# Substitutions in a nanobody against a bacterial nucleotidyltransferase domain protein

The target is a bacterial nucleotidyltransferase domain-containing protein.

Target sequence: MAHGIQPGDIRYIINTLAKFPEVEKASIFGSRALGNFKKGSDIDLALHGDKVNFTTIAHVKDLLQEDSPMPYLFDVVDYTHCQSEELKNHIDQFGQTIYTK

Starting nanobody (VHH): EVQLQASGGGLVQAGGSLRLSCAASGRTEDLLPMAWFRQAPGKEREFVTAISLIVGTTSYTDSVKGRFTISRDNAKNTVYLEMNSLKPEDTAVYYCATTEVFDWDRLGDPGFYEYWGQGTQVTVSS

This is the structural model for those sequences.
Amino acid sequence: MAHGIQPGDIRYIINTLAKFPEVEKASIFGSRALGNFKKGSDIDLALHGDKVNFTTIAHVKDLLQEDSPMPYLFDVVDYTHCQSEELKNHIDQFGQTIYTK
Amino acid sequence: EVQLQASGGGLVQAGGSLRLSCAASGRTEDLLPMAWFRQAPGKEREFVTAISLIVGTTSYTDSVKGRFTISRDNAKNTVYLEMNSLKPEDTAVYYCATTEVFDWDRLGDPGFYEYWGQGTQVTVSS
Repeated sequence: MAHGIQPGDIRYIINTLAKFPEVEKASIFGSRALGNFKKGSDIDLALHGDKVNFTTIAHVKDLLQEDSPMPYLFDVVDYTHCQSEELKNHIDQFGQTIYTK
Repeated sequence: EVQLQASGGGLVQAGGSLRLSCAASGRTEDLLPMAWFRQAPGKEREFVTAISLIVGTTSYTDSVKGRFTISRDNAKNTVYLEMNSLKPEDTAVYYCATTEVFDWDRLGDPGFYEYWGQGTQVTVSS
């Protein structure tokens, strides 16, 4: 399994992302993307899309964390409009693409 | 365990068409992508196309774009490859493959896939 996430949970994440037409691509990054599952693990999602905005980010996080049966803490970031070159380079280097529209 | 059965190969003249099928059986509920690879004599197995079993998004190698179409029927646990405008260079054994892991950047890596069918021969004569 990529990132140590169960296939059923990956399917849930992908089905959730598919509800947002502005999301064109999504990647998992951070400790899960490195295949190194550290204590207190979170799933870090990077969303790509010209029309992704802060409302998209908040809504996706809410659906995956608060309104789902999954046990993970989610962090969701907007890759496309991110101003941090350091974060974008990290996602480019270590991110694993789980969803493409 | 998952078993894949590829079928539909045969002999066809250049410009012709074939439809391949890959039927999955066993513990299929956790499968995420389905892919077709092909291997010509003396060559390494190469990626042809893949489809997400979840949302239906597809990916194709450049040499088959516009000629090949992958599709799925999740109710039947089956994926199809419609091959049109076939060329002699399409001659190969075609394999289907799948896995319980999803990474779009690794679809072209044969080592990414856990389960493989035995393949079906496609021969395109000039």

Every statement about binding here comes from a prediction, with structures and outcomes alike computed rather than measured.

## CDR2 and Asp103 of CDR3

Round 1 is Thr57→Met/Asp103→Gly in the nanobody (numbered sequentially). Predicted outcome: loss of affinity. In the starting design, Thr57 of CDR2 hydrogen-bonds to the backbone of target Thr100 and rests against it and Lys101, while Asp103 of CDR3 lies against target Gln96. Methionine lacks the hydroxyl and glycine has no side chain, so either could be responsible. The variant has no reliable pose, and the start remains the working design.

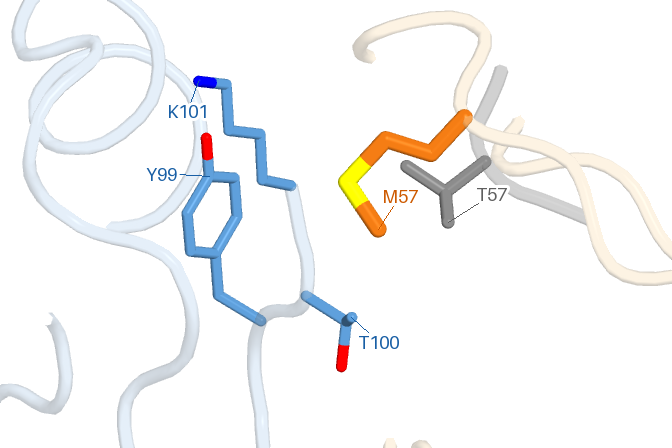
Thr57→Met, with the old side chain in gray, the new one in orange and target Tyr99, Thr100 and Lys101 in blue. Only one of the repeated predictions is pictured each time, with dashes for its possible hydrogen bonds; the description keeps to bonds found in a majority of the models.

When it comes to Asp103→Gln in round 2, predicted binding gets worse. Glutamine is longer and neutral, so aspartate's reach or charge may matter beside target Gln96, though the new contacts are uncertain.

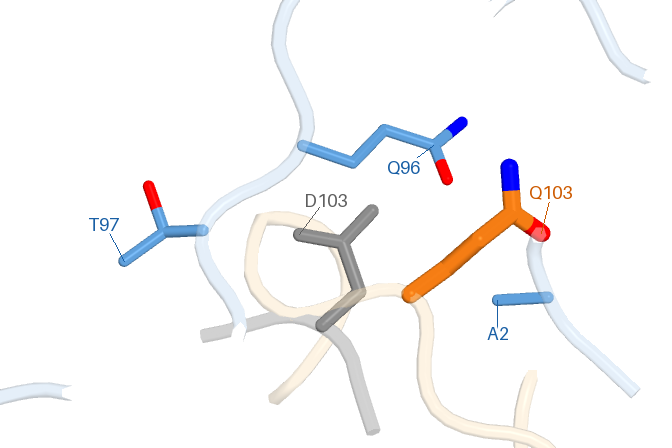
Asp103→Gln laid onto the earlier pose, with target Ala2, Gln96 and Thr97.

Versus the working design, round 3's Ser52→Lys/Ile54→Val is predicted to be the weaker binder. In CDR2, Ser52 has no steady target contact, while Ile54 sits against the target's helical Arg11 and Ile14. Valine trims that hydrophobic contact, and lysine adds a long, charged chain. Either might hurt, and the variant cannot be placed with confidence.

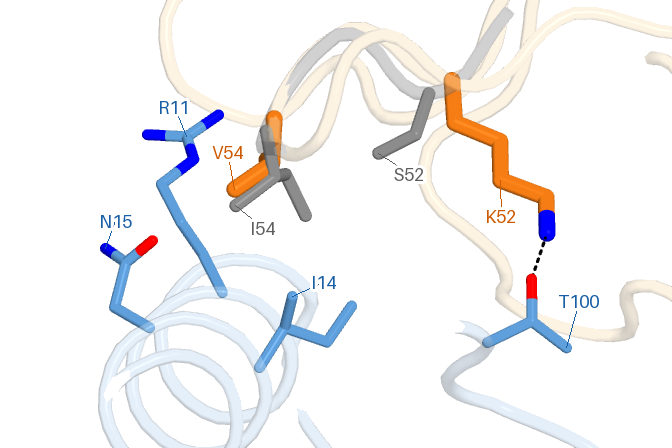
Ser52→Lys/Ile54→Val, with target Arg11, Ile14, Asn15 and Thr100.

## CDR1 and the target helix

Round 4 is Leu31→Trp. Predicted outcome: lower affinity. Leu31 only grazes target Arg11. An indole can stack on arginine in principle, but no dependable pose emerges to suggest that it does here.

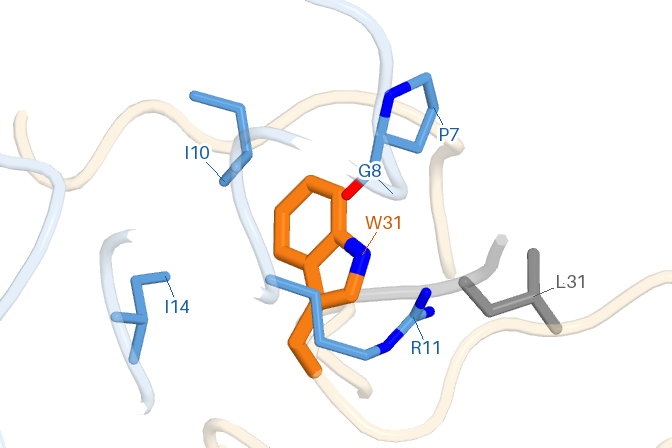
Leu31→Trp laid onto the earlier pose, with target Pro7, Ile10, Arg11 and Ile14.

As for Asp30→Glu in round 5, modelled binding weakens. Asp30 nestles against target Pro7, and the glutamate's placement is unresolved. Since the charge is unchanged, the extra length is the likelier problem.

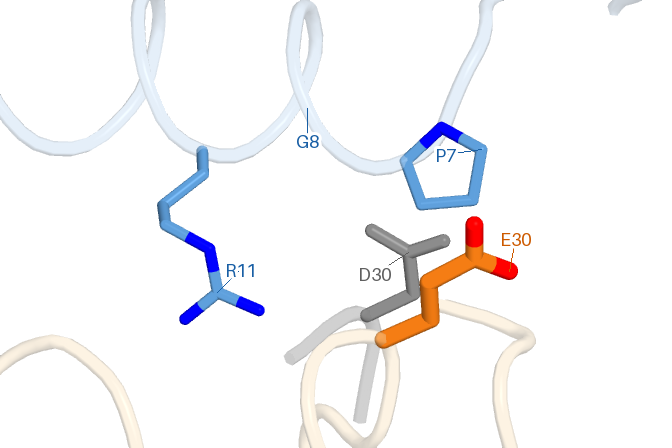
Asp30→Glu, with target Pro7, Gly8 and Arg11.

## Around target Thr97, Arg11 and Pro7

Against the working design, round 6's Asp105→Leu is expected to bind less well. Asp105 in CDR3 hydrogen-bonds to Thr97 on a target strand. The variant's pose is uncertain, but a leucine side chain cannot make that bond, which plausibly explains the loss.

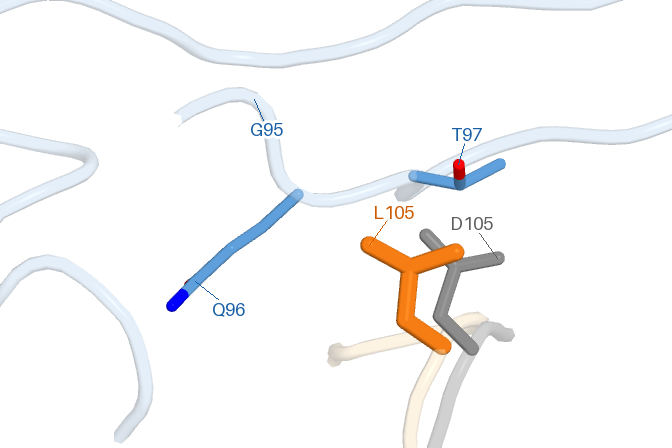
Asp105→Leu overlaid on the earlier pose, with target Gly95, Gln96 and Thr97.

Round 7 is Asp103→Ala. Predicted outcome: loss of affinity. Alanine leaves just a methyl where aspartate meets target Gln96, and gives no trustworthy pose. With glutamine also scoring below aspartate, the position seems to prefer a short carboxylate.

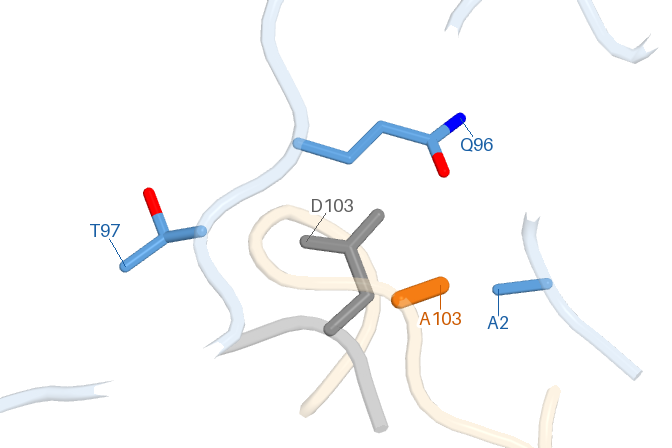
Asp103→Ala overlaid on the earlier pose, with target Ala2, Gln96 and Thr97.

With Asp105→Thr in round 8, predicted binding gets worse. Threonine can hydrogen-bond, but its hydroxyl may not reproduce the carboxylate's reach toward target Thr97. The model is too uncertain to check this.

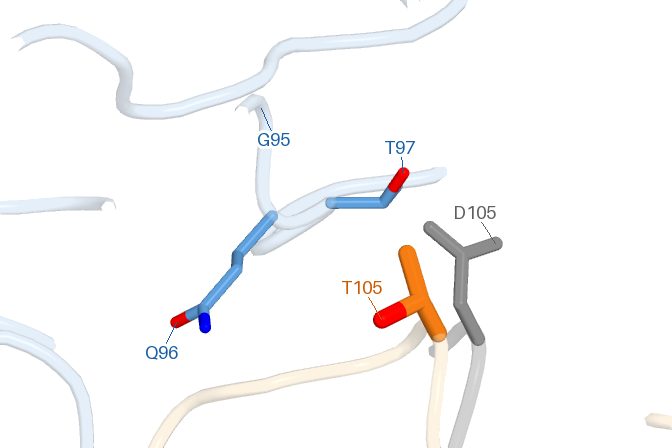
Asp105→Thr laid onto the earlier pose, with target Gly95, Gln96 and Thr97.

Compared with the working design, round 9's Leu31→Tyr is computed to be the weaker binder. Leucine's light touch on target Arg11 gives way to an unsettled pose. Taken with tryptophan, this suggests that large aromatic rings fit poorly here.

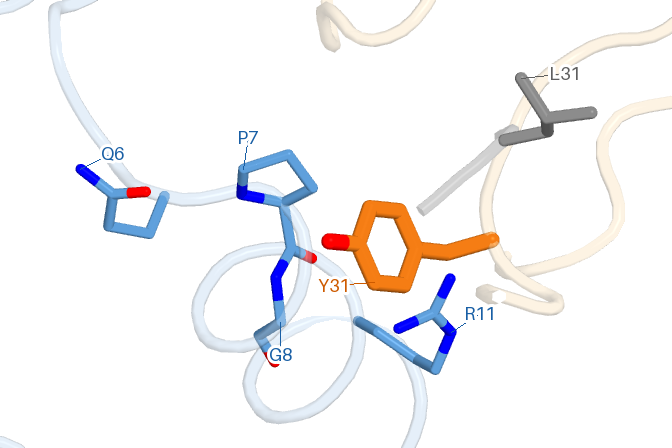
Leu31→Tyr overlaid on the earlier pose, with target Gln6, Pro7, Gly8 and Arg11.

Round 10 is Asp105→Tyr. Predicted outcome: reduced affinity. Where the tyrosine sits is unclear. Aliphatic, small polar and aromatic replacements all fall short, so I infer that the hydrogen bond to target Thr97 benefits from a compact, charged acceptor.

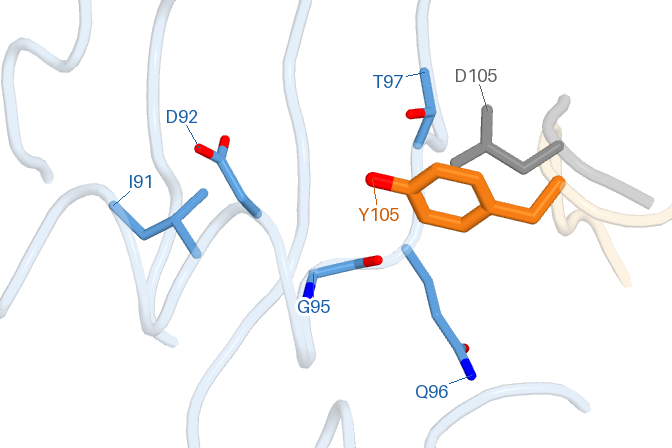
Asp105→Tyr laid onto the earlier pose, with target Ile91, Asp92, Gln96 and Thr97.

When it comes to Glu100→Pro in round 11, modelled binding declines. The nanobody's Glu100 merely brushes target Pro7, and the variant has no convincing pose, so contacts explain little. Proline restricts the backbone and removes its NH, which could distort CDR3.

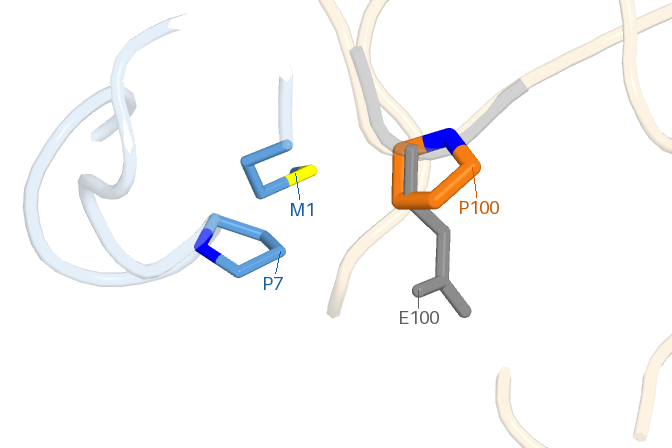
Glu100→Pro, with target Met1 and Pro7.

## CDR3 between helix and strand

Versus the working design, still the starting sequence, round 12's Phe102→Ile is predicted to be a far stronger binder. Phe102 leans on target Ile14 in the helix. Ile102 instead meets target Ile98 in the strand and gains a backbone hydrogen bond with target Gln96. The smaller aliphatic side chain may let CDR3 settle more closely along that strand. This variant becomes the working design.

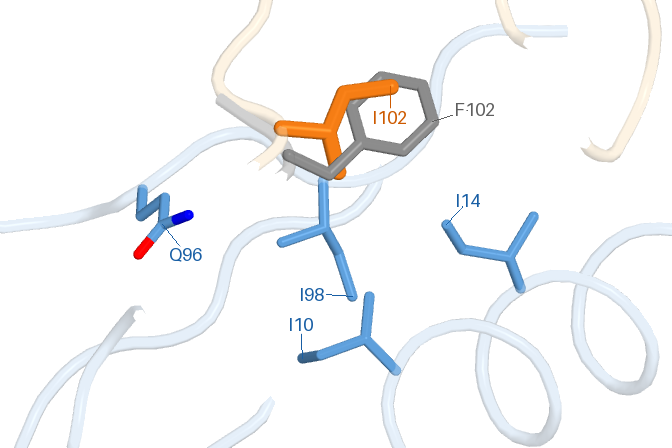
Phe102→Ile, with target Ile10, Ile14, Gln96 and Ile98.

Round 13 is Val55→Thr/Ile102→Leu. Predicted outcome: gain of affinity. Val55 of CDR2 presses against target Ile14 and Tyr99, which the similarly sized but more polar threonine only skims. Leu102 lightly touches target Ile14, Thr97 and Ile98, without isoleucine's firmer packing or the bond to Gln96. Nanobody Thr57 also stops resting on target Thr100. These thinner contacts do not explain the gain, and neither substitution can take sole credit. Both are carried forward.

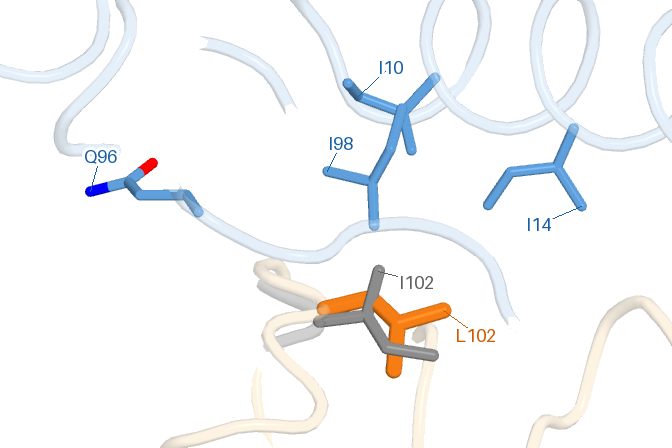
Ile102→Leu, with target Ile10, Ile14, Gln96 and Ile98.

With Leu102→Ile/Asp109→Arg in round 14, predicted binding stays about where it was. Ile102 regains its packing against target Ile98, while position 109 makes no lasting target contact with either charge. Elsewhere, nanobody Leu32 and Trp104 lose contact with target Pro7 and Ile98, respectively. Isoleucine and leucine look roughly interchangeable at 102, unless Arg109 masks a difference. The working design keeps Leu102 and Asp109.

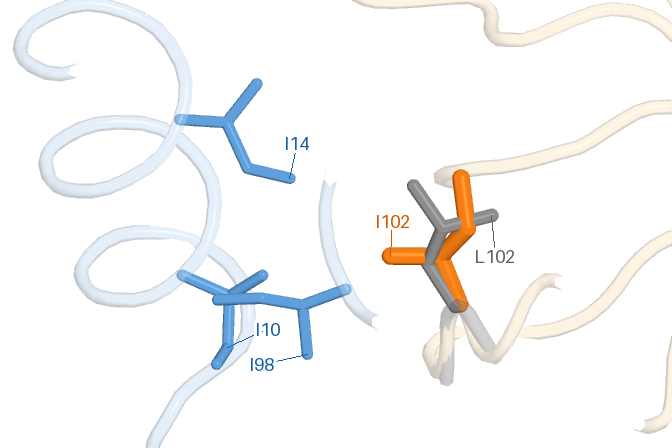
Leu102→Ile, with target Ile10, Ile14 and Ile98.

## CDR1 and CDR2 around target Ile14

Against the working design, round 15's Ser52→Gln is expected to bind far more weakly. Serine makes no steady target contact, whereas glutamine just reaches target Ile14, and nanobody Val101 comes away from target Met1. The longer side chain may crowd the neighboring loops and shift their fit.

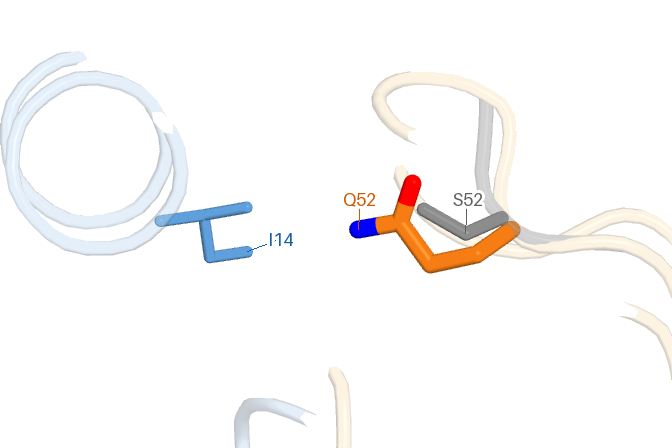
Ser52→Gln, with target Ile14.

Round 16 is Ser52→Gln/Thr55→Val. Predicted outcome: a large loss of affinity. Gln52 again grazes target Ile14, Val55 sits more firmly on it than threonine does, and nanobody Asp30 gains a salt bridge to target Arg11. However, Leu32 loses target Pro7 and Trp104 loses target Ile98. Gln52 alone already causes a large predicted drop, and neither valine nor the salt bridge rescues it.

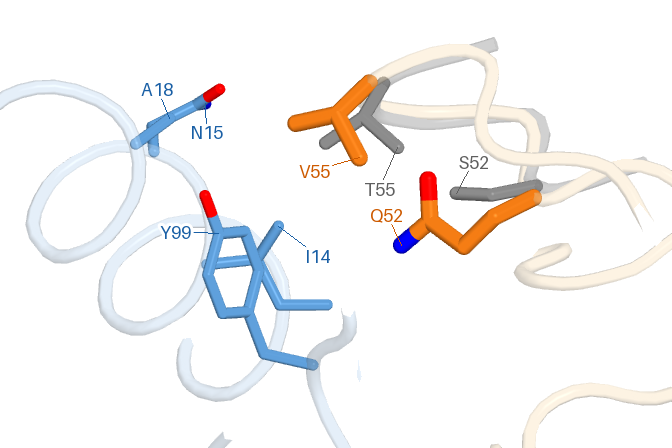
Ser52→Gln/Thr55→Val, with target Ile14, Asn15, Ala18 and Tyr99.

As for Leu32→Phe/Thr55→Val in round 17, modelled binding gets much worse. Leu32 lies against target Pro7 and Ile10, but Phe32 moves to target Ile14, where Val55 also packs. Nanobody Thr57 picks up target Thr100 and Lys101, while Trp104 loses target Ile98. The ring may seat the nanobody less favorably, although the two substitutions are not separated.

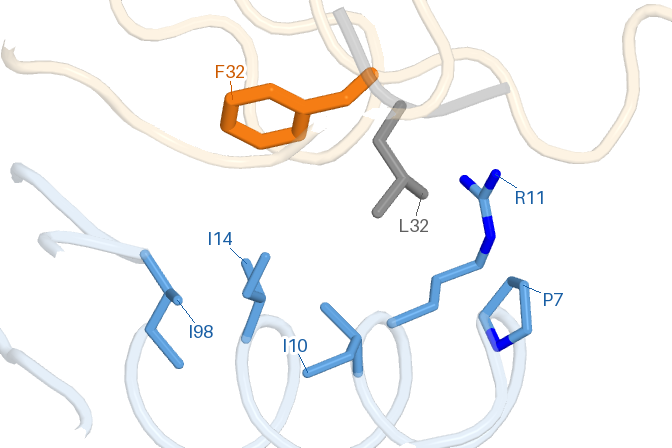
Leu32→Phe, with target Pro7, Ile10, Arg11, Ile14 and Ile98.

Versus the working design, round 18's Leu32→Phe/Ile54→Val is predicted to be much the weaker binder. Here Phe32 keeps target Pro7 and Ile10, and Val54 keeps target Arg11 and Ile14. Nanobody Thr57 and Leu102 gain packing against target Lys101 and Ile14, respectively, while Val101 loses target Met1. These contacts hardly account for so large a drop. Phe32 and Val54 each appear only in variants predicted to be weaker, but neither is tested alone.

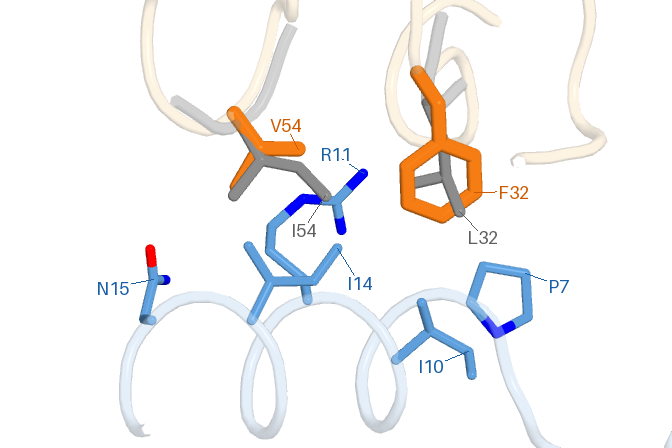
Leu32→Phe/Ile54→Val, with target Pro7, Ile10, Arg11, Ile14 and Asn15.

## The whole interface

The best design comes from round 13. It differs from the start by Val55→Thr/Phe102→Leu and is predicted to bind far better, with a confidently modelled interface.

Final sequence: EVQLQASGGGLVQAGGSLRLSCAASGRTEDLLPMAWFRQAPGKEREFVTAISLITGTTSYTDSVKGRFTISRDNAKNTVYLEMNSLKPEDTAVYYCATTEVLDWDRLGDPGFYEYWGQGTQVTVSS

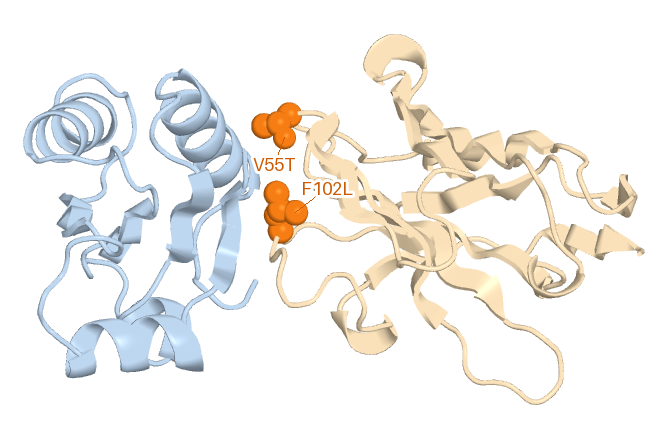
The final complex, with the target in pale blue, the nanobody in pale orange and the Val55→Thr/Phe102→Leu side chains as orange spheres.

The predictions favor a CDR3 that runs along the target's strand. Trp104 pairs backbone to backbone with target Thr97 and covers the target from there to Thr100, though it is never varied. Aspartate is preferred on both sides of it: Asp103 rests on target Gln96 and hydrogen-bonds to the Thr97 backbone, and Asp105 also bonds to Thr97. At nanobody position 102, the predictions favor leucine or isoleucine over phenylalanine, with Thr55 accompanying leucine in the best design.

On the target's helix, the favored design uses medium-sized aliphatic side chains, with Leu32 against target Pro7 and Ile10, and Ile54 against target Arg11 and Ile14. Nanobody Glu29 adds a backbone hydrogen bond to target Arg11, Asp30 meets target Pro7, and Val101 meets target Met1 in a loop.

The predictions argue against replacing the nanobody's Asp103 or Asp105, lengthening Ser52 or Asp30, and placing aromatics at 31 or proline at 100. Phe32, Val54 and Met57 are also suspect, but only on evidence from paired substitutions.